The target was the sulfurtransferase tusD homolog from Alteromonadaceae.

Target sequence: MARFSIIVTSASLDSQGCYSAYRFTQTAITNGHQISGVFFYQSGVNIANTFQTMLSDELALYPKWVDLANEHKIPLQVCVTAANRRGIISEQDAIQNDTPELFNLKPPFQSVGIGELVSMLNESDRSIQF

Starting minibinder sequence: SRKMEARRQMLVAIRSLGLKPPEEEEIKASMSIEEMISTFQRYITDLLEKGKITEKDVAVLNVRKEIAEQGQ

Co-folded model of the target and the binder:
Amino acid sequence: MARFSIIVTSASLDSQGCYSAYRFTQTAITNGHQISGVFFYQSGVNIANTFQTMLSDELALYPKWVDLANEHKIPLQVCVTAANRRGIISEQDAIQNDTPELFNLKPPFQSVGIGELVSMLNESDRSIQF
Amino acid sequence: SRKMEARRQMLVAIRSLGLKPPEEEEIKASMSIEEMISTFQRYITDLLEKGKITEKDVAVLNVRKEIAEQGQ
Repeated sequence: MARFSIIVTSASLDSQGCYSAYRFTQTAITNGHQISGVFFYQSGVNIANTFQTMLSDELALYPKWVDLANEHKIPLQVCVTAANRRGIISEQDAIQNDTPELFNLKPPFQSVGIGELVSMLNESDRSIQF
Repeated sequence: SRKMEARRQMLVAIRSLGLKPPEEEEIKASMSIEEMISTFQRYITDLLEKGKITEKDVAVLNVRKEIAEQGQ
């Protein structure tokens, strides 16, 4: 048994990065391993965009991550800097920007800083980047 | 192809740990999926017995092996 951190750096639907990350996470859990969390970084933050849930093919990863996280209590952490740079805005940041209705990042995905990544890595036996 | 993807998964797993297998442990494109899995498993077992990798490394490698066995 091991404890893993999952780093997701791509949201591409060619499925090499983002689908592989989900599949690794799901397979690790079914094999009795633990997941400290999933950290979405760089283009991977786009997976958390709620506006994508309006697109048929991209909906497969969003609800899959939500279901997996809720079932196994896995933190879904989204890099705040990478997200804001790409137009992925939490409700908290929307309020801070004086645009309280303009947000597209919702629970269970959480906007976090680099400190949360460091904590997740320190809890883990291995980290796997996709 | 499914065979090529299985091979890629096993090669990615090996390279992610900075490993370079000797010729007899290489995962060759000419192999069947079963031969690839057996070769991969033998290599992992040998590395673990020699103390070259830890059981935590084996956990990562076994997850990737299972993905390769199941296909996409």

All structures and binding effects described here were predicted by computation, and none was measured in an experiment.

The first step combined V63M and Q72W. V63, in the binder's third helix, packed against target F24, T27 and A28, while the terminal Q72 made a backbone hydrogen bond to target R23. The pair was predicted to be severely damaging, and the starting sequence remained the working design. The variant could not be placed reliably on the target. Methionine may have been too long for the valine's site, but the tryptophan could also have contributed.

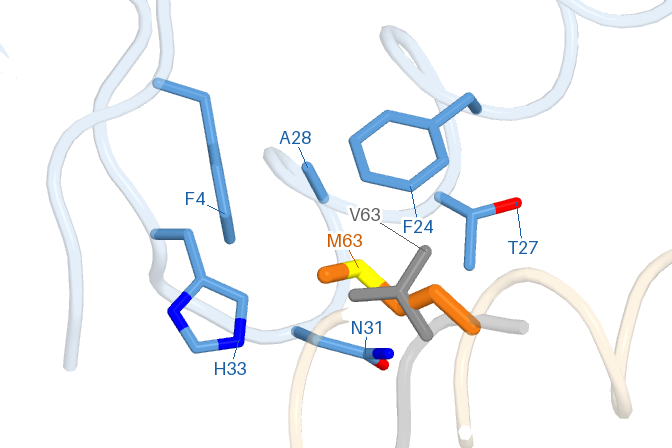
V63M near target F4, F24, T27, A28, N31 and H33, with the old side chain gray, the new one orange and target residues blue. Only one of the repeated predictions is pictured each time, with dashes for its possible hydrogen bonds; a bond that most other predictions lack is treated as absent in the text.

Next, R8E reversed the charge of a first-helix arginine that hydrogen-bonded to target Q16. This mutation was computed to be strongly unfavorable and was dropped. No dependable binding arrangement emerged, possibly because glutamate cannot donate a hydrogen bond as arginine does.

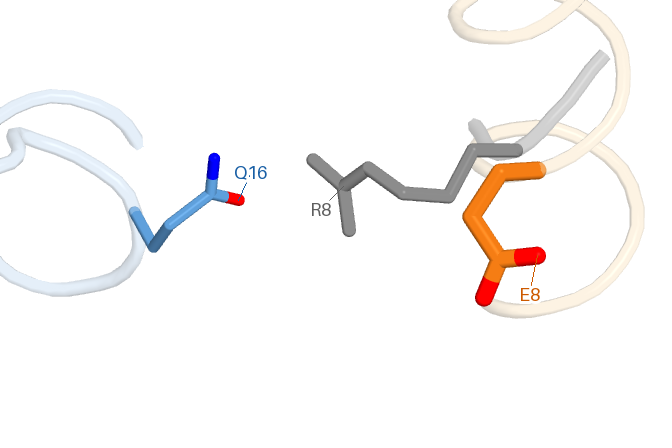
R8E overlaid on the working design's pose, beside target Q16.

K56A and G71E changed opposite ends of the third helix. Binder K56 hydrogen-bonded to the backbone of target M1, packed against A2, D125 and R126, and formed a salt bridge with D125; binder G71 made a backbone hydrogen bond to target R23. The combination was predicted to be damaging and was not kept. A56 retained only packing against D125. E71 gained a salt bridge to R23, but the hydrogen bonds from binder T54 to R126 and binder Q72 to R23 disappeared. The new charge pair apparently did not repay these losses.

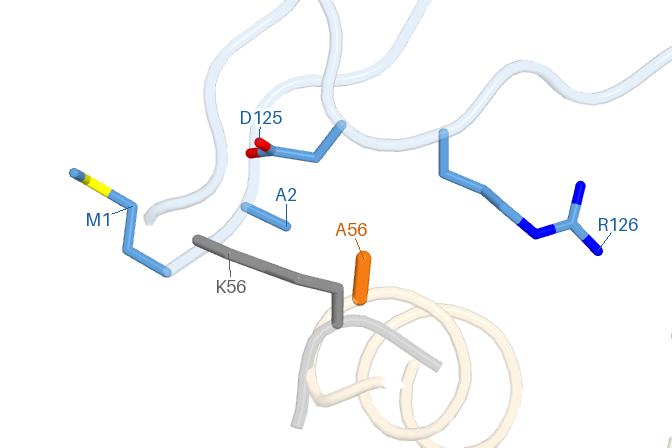
K56A with target M1, A2, D125 and R126.

V63Q put a polar amide in place of the valine lying against target F24, T27 and A28. It was computed to be highly unfavorable and gave no trustworthy complex. Burying an amide generally requires hydrogen-bond partners to replace water, and this largely nonpolar site probably offered too few.

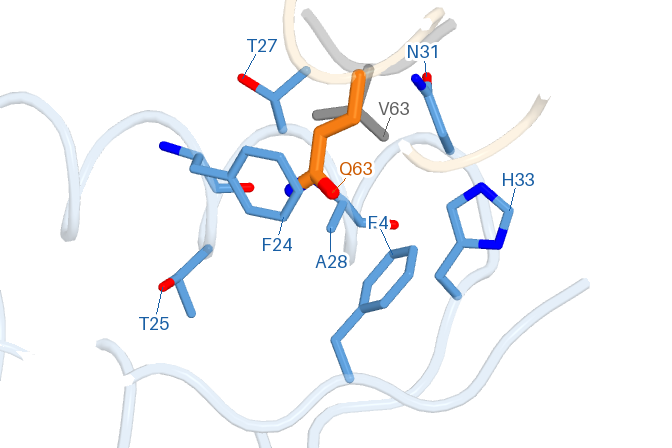
V63Q superimposed on the working design's pose, among target F4, F24, T25, T27, A28, N31 and H33.

With K56W, a large aromatic ring replaced the lysine that reached target D125 and the M1 backbone. The mutation was predicted to be very damaging, and the binder's position became uncertain. Tryptophan cannot form the salt bridge, and its rigid bulk may have fitted poorly where a flexible chain had lain.

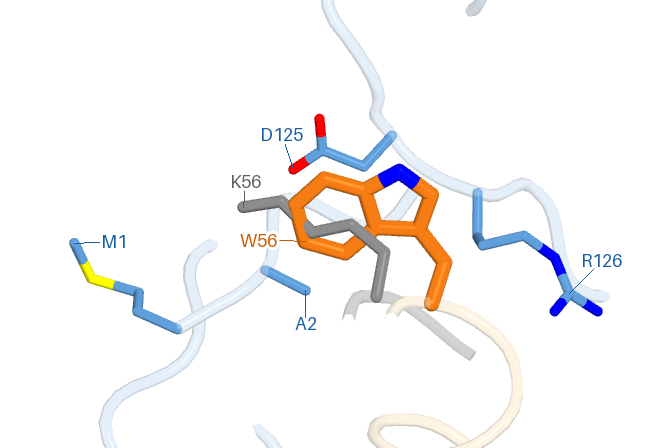
K56W beside target M1, A2, D125 and R126.

The next step, A59Y, enlarged a third-helix alanine that only grazed target A2, F4 and H33. The result was computed to be strongly unfavorable, with no credible docking arrangement. Light contact need not mean spare room, and the tyrosine ring probably exceeded the space between the helix and the target.

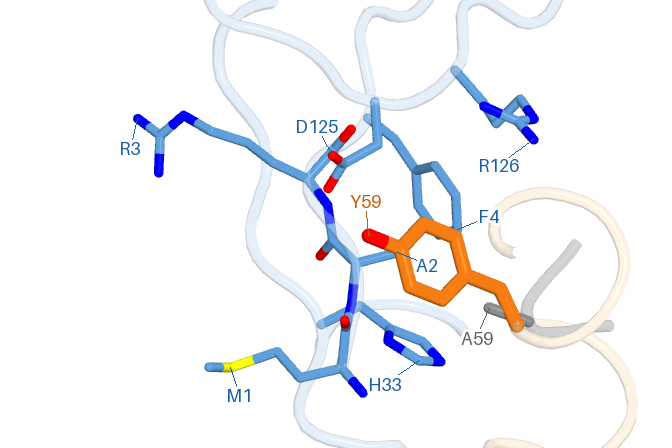
A59Y laid onto the working design's pose, with target M1, A2, R3, F4, H33, D125 and R126.

V63S tried a smaller, polar side chain at the position touching target F24, T27 and A28. It was predicted to be severely damaging, and no reliable contacts could be assigned. Crowding was an unlikely cause with so small a residue, which suggested that the valine's nonpolar surface itself mattered.

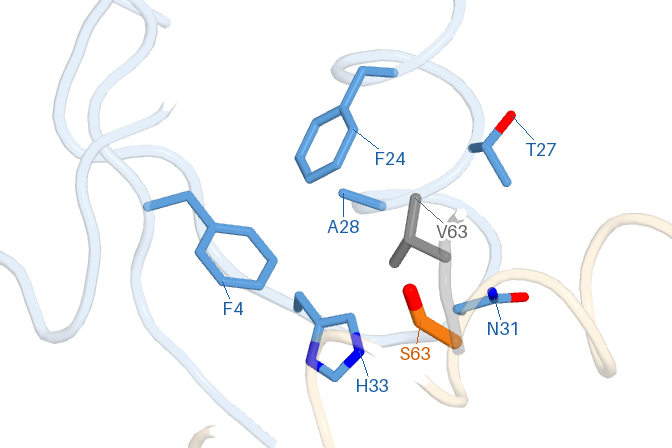
V63S overlaid on the working design's pose, near target F4, F24, T27, A28, N31 and H33.

D57R and V63I came together in the third helix. Binder D57 formed a salt bridge with target R126, and V63 rested on the target helix bearing F24, T27 and A28. Jointly they were computed to be highly unfavorable, leaving the binding mode unresolved. An arginine facing R126 would be expected to repel it, although isoleucine's extra carbon could also have interfered.

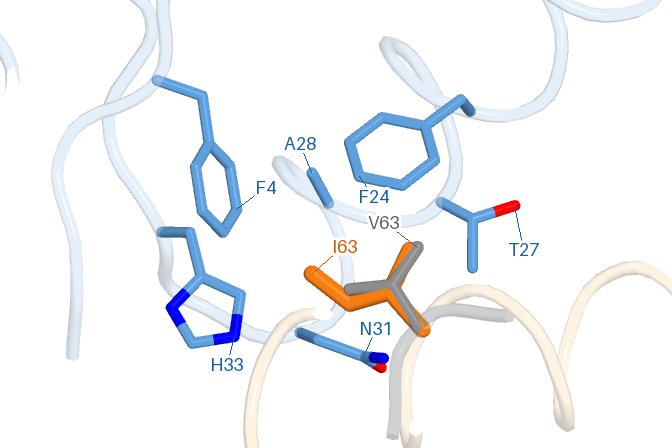
V63I superimposed on the working design's pose, with target F4, F24, T27, A28, N31 and H33.

V63I was then paired with I67H. Binder I67, one helical turn beyond V63, packed against target R23 and shared the valine's contacts with F24 and T27. This pair was predicted to be very damaging, so the working design was still the starting sequence. No convincing complex formed in the model. A polar histidine may have disrupted the hydrophobic face of the helix, but its effect could not be separated from that of V63I.

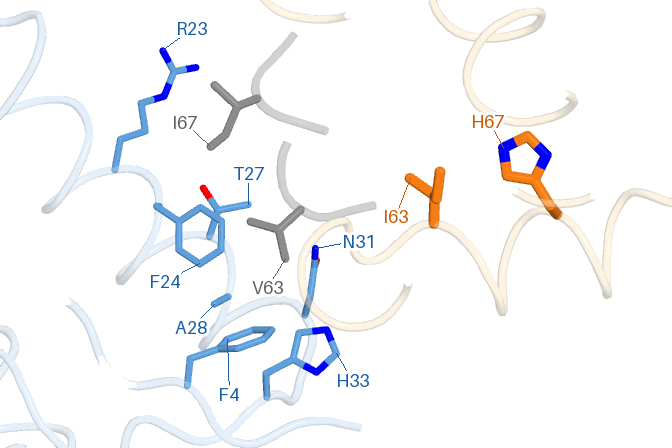
V63I and I67H laid onto the working design's pose, among target F4, R23, F24, T27, A28, N31 and H33.

Another step combined T45N and G71L. T45, in the binder's second helix, had no consistent target contact, while G71 made its backbone hydrogen bond to target R23. The pair was computed to be favorable, and both mutations entered the working design. Neither new residue touched the target steadily. The backbone bonds from binder positions 71 and 72 to R23 were lost, as was the packing of binder K56 against target A2, so the contacts did not explain the gain. Leucine favors a helix more than glycine does and may have steadied the helix end, though neither mutation was tested alone.

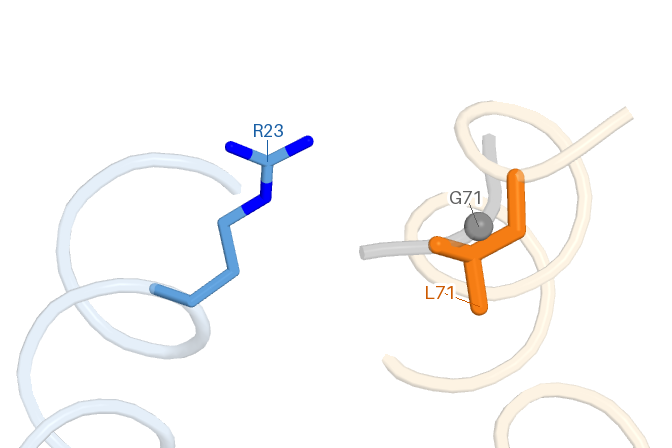
G71L beside target R23.

K65L replaced a third-helix lysine that had no lasting contact with the target. It was predicted to be damaging and was set aside. Leucine made no steady contact either, while binder R8 lost the packing against target Q16 that it had in the working design. The link to that distant change was unclear from the contacts.

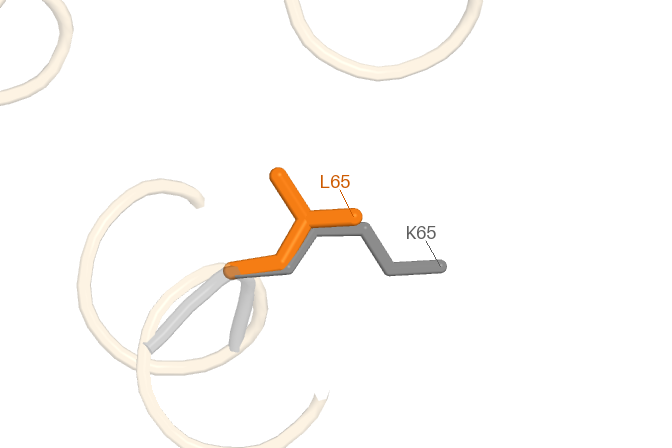
K65L, with no target residue near enough to be drawn.

A59Q and V63H introduced larger, polar residues on successive turns of the third helix. A59 had lightly brushed target A2, F4 and H33, and V63 had packed against target F24, T27 and A28. The variant was computed to be strongly unfavorable and could not be positioned with confidence. Either mutation might have been responsible, since both sites had already responded poorly to larger side chains.

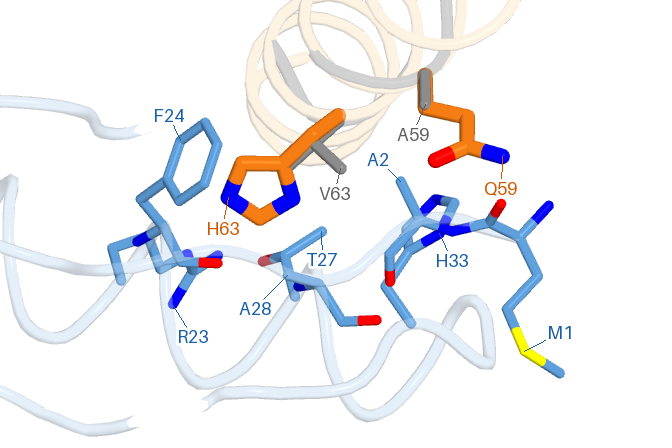
V63H and A59Q overlaid on the working design's pose, with target M1, A2, R23, F24, T27, A28 and H33.

R8N and V60M followed. Binder R8 hydrogen-bonded to and packed against target Q16, while V60, in the third helix, sat against target F4, F24 and R126. Together the mutations were predicted to be severely damaging, and no well-defined complex resulted. Asparagine may have been too short to reach Q16, methionine may have crowded the aromatic rings, or both.

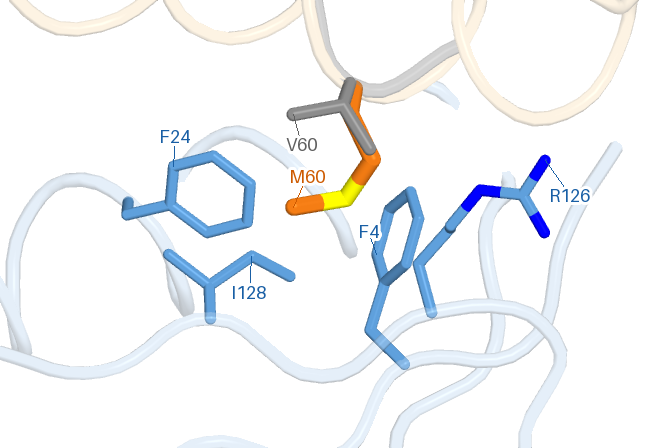
V60M superimposed on the working design's pose, among target F4, F24, R126 and I128.

Q70T shortened a residue near the end of the third helix that hydrogen-bonded to target R23. The mutation was predicted to be advantageous and joined T45N and G71L in the working design. Threonine preserved the bond to R23. Elsewhere, binder R8 gained a hydrogen bond to target S20 and stopped packing against Q16. Holding R23 with a less flexible residue may have cost less conformational freedom, although the shift at the first helix could also have helped.

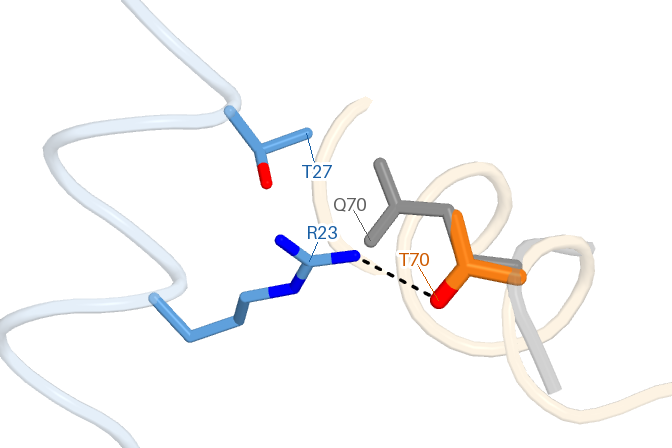
Q70T with target R23 and T27.

The next pair was T54D and K56I. Binder T54, in the loop before the third helix, hydrogen-bonded to target R126, and K56 still engaged target M1, D125 and R126. This step was computed to be highly unfavorable and was discarded. D54 formed a salt bridge with R126, while I56 kept the packing against D125 and R126 without lysine's salt bridge or hydrogen bond. Binder V60 also lost contact with R126, and binder R64 with target F130. As with K56A and G71E, a new charge pair seemed unable to offset the losses that came with it.

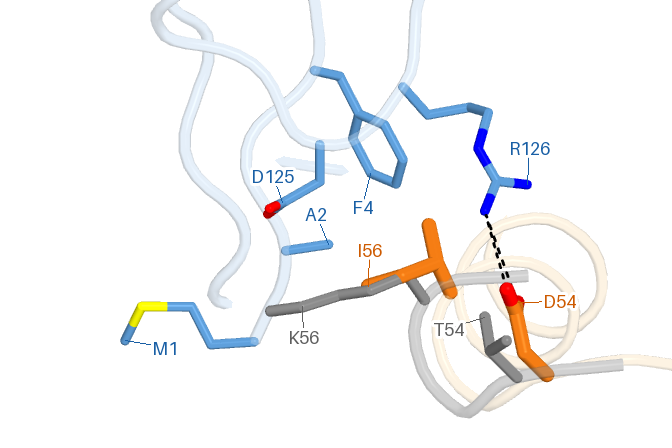
K56I and T54D near target M1, A2, F4, D125 and R126.

K56A was then made alone, trimming the lysine that bonded to target D125 and the M1 backbone. It was predicted to be damaging, and lysine stayed. Alanine touched only target R126. Small, branched and aromatic replacements had all appeared in poorer variants, which pointed to lysine's charged tip as the likely missing feature.

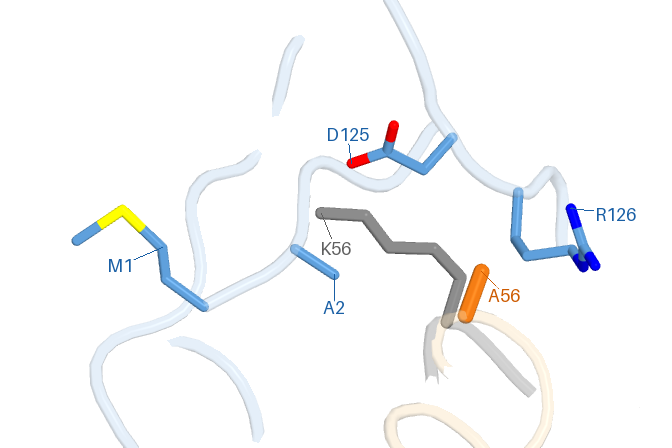
K56A among target M1, A2, D125 and R126.

V63W placed the largest aromatic side chain where valine met target F24, T27 and A28. The mutation was computed to be strongly unfavorable, with no reliable placement of the binder. Read alongside the glutamine and serine variants, it suggested that this site needed a residue that was compact as well as nonpolar.

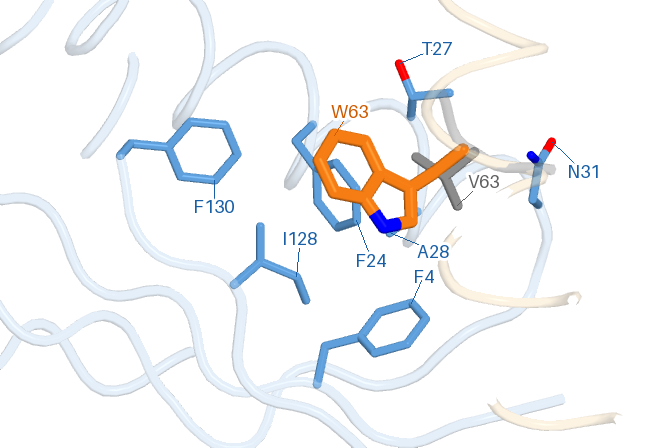
V63W laid onto the working design's pose, with target F4, F24, T27, A28, N31, I128 and F130.

V60E introduced a negative charge at the valine that contacted target F4, F24 and R126. It was predicted to be very damaging, and the model settled on no clear binding geometry. Although R126 offered a possible charge partner, burying a carboxylate beside the phenylalanines probably cost more than such a pairing could return.

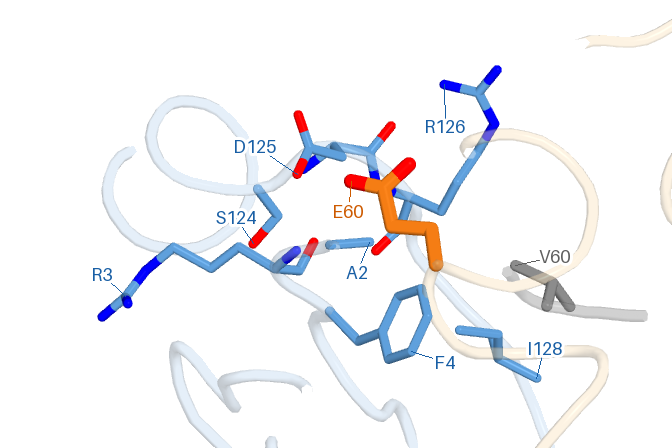
V60E overlaid on the working design's pose, near target A2, R3, F4, S124, D125, R126 and I128.

R64A removed a long, charged side chain from the third helix, where it lay against target F24 and F130. This mutation was computed to be favorable and was carried forward. Alanine only skimmed F24, but the first helix made new contacts: binder E5 packed against and hydrogen-bonded to target S20, and binder Q9 bonded to the S20 backbone, while binder R8 gave up its bond to that serine. Removing the arginine may have let the first helix settle closer, so that giving up local contact improved the fit elsewhere.

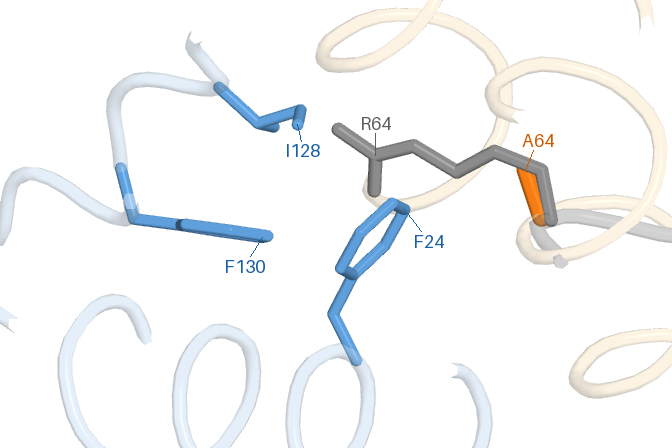
R64A beside target F24, I128 and F130.

The best design overall carried T45N, R64A, Q70T and G71L. Relative to the start, this combination was predicted to be strongly advantageous, and its interface was modelled with confidence.

Final sequence: SRKMEARRQMLVAIRSLGLKPPEEEEIKASMSIEEMISTFQRYINDLLEKGKITEKDVAVLNVAKEIAETLQ

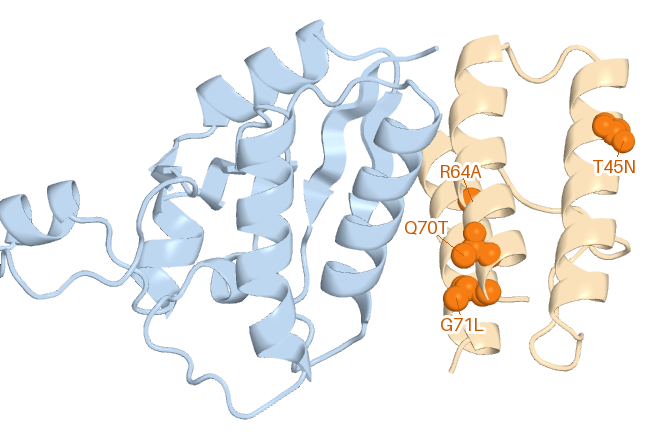
The whole final complex, with the target pale blue, the binder pale orange and side chains that differ from the start shown as orange spheres.

Against this target, the predictions favored a third helix presenting V60, V63 and I67 to the largely nonpolar surface formed by target F4, F24, T27, A28 and I128. Compact, hydrophobic valine was preferred at binder positions 60 and 63, and alanine at neighboring positions 59 and 64. Support for isoleucine at 67 was less direct, since it was changed only in a pair. Beside this core, the favored designs kept complementary polar residues: lysine at 56 for target D125 and the M1 backbone, and aspartate at 57 and threonine at 54 for target R126.

At the other end of that helix, the predictions favored threonine at 70. In the final model, binder L71 packed against target R23, and binder E66 lay against target T27 and hydrogen-bonded to N31. The first helix completed the interface, with binder E5 and Q9 bonding to target S20, and binder V12, S16 and L17 meeting the target strand from R126 to F130.

The predictions argued against bulky or polar residues at binder position 63, a large ring at 59, a negative charge at 60 or 8, and loss of the lysine at 56. They also disfavored leucine at 65, even though that position made no steady contact with the target.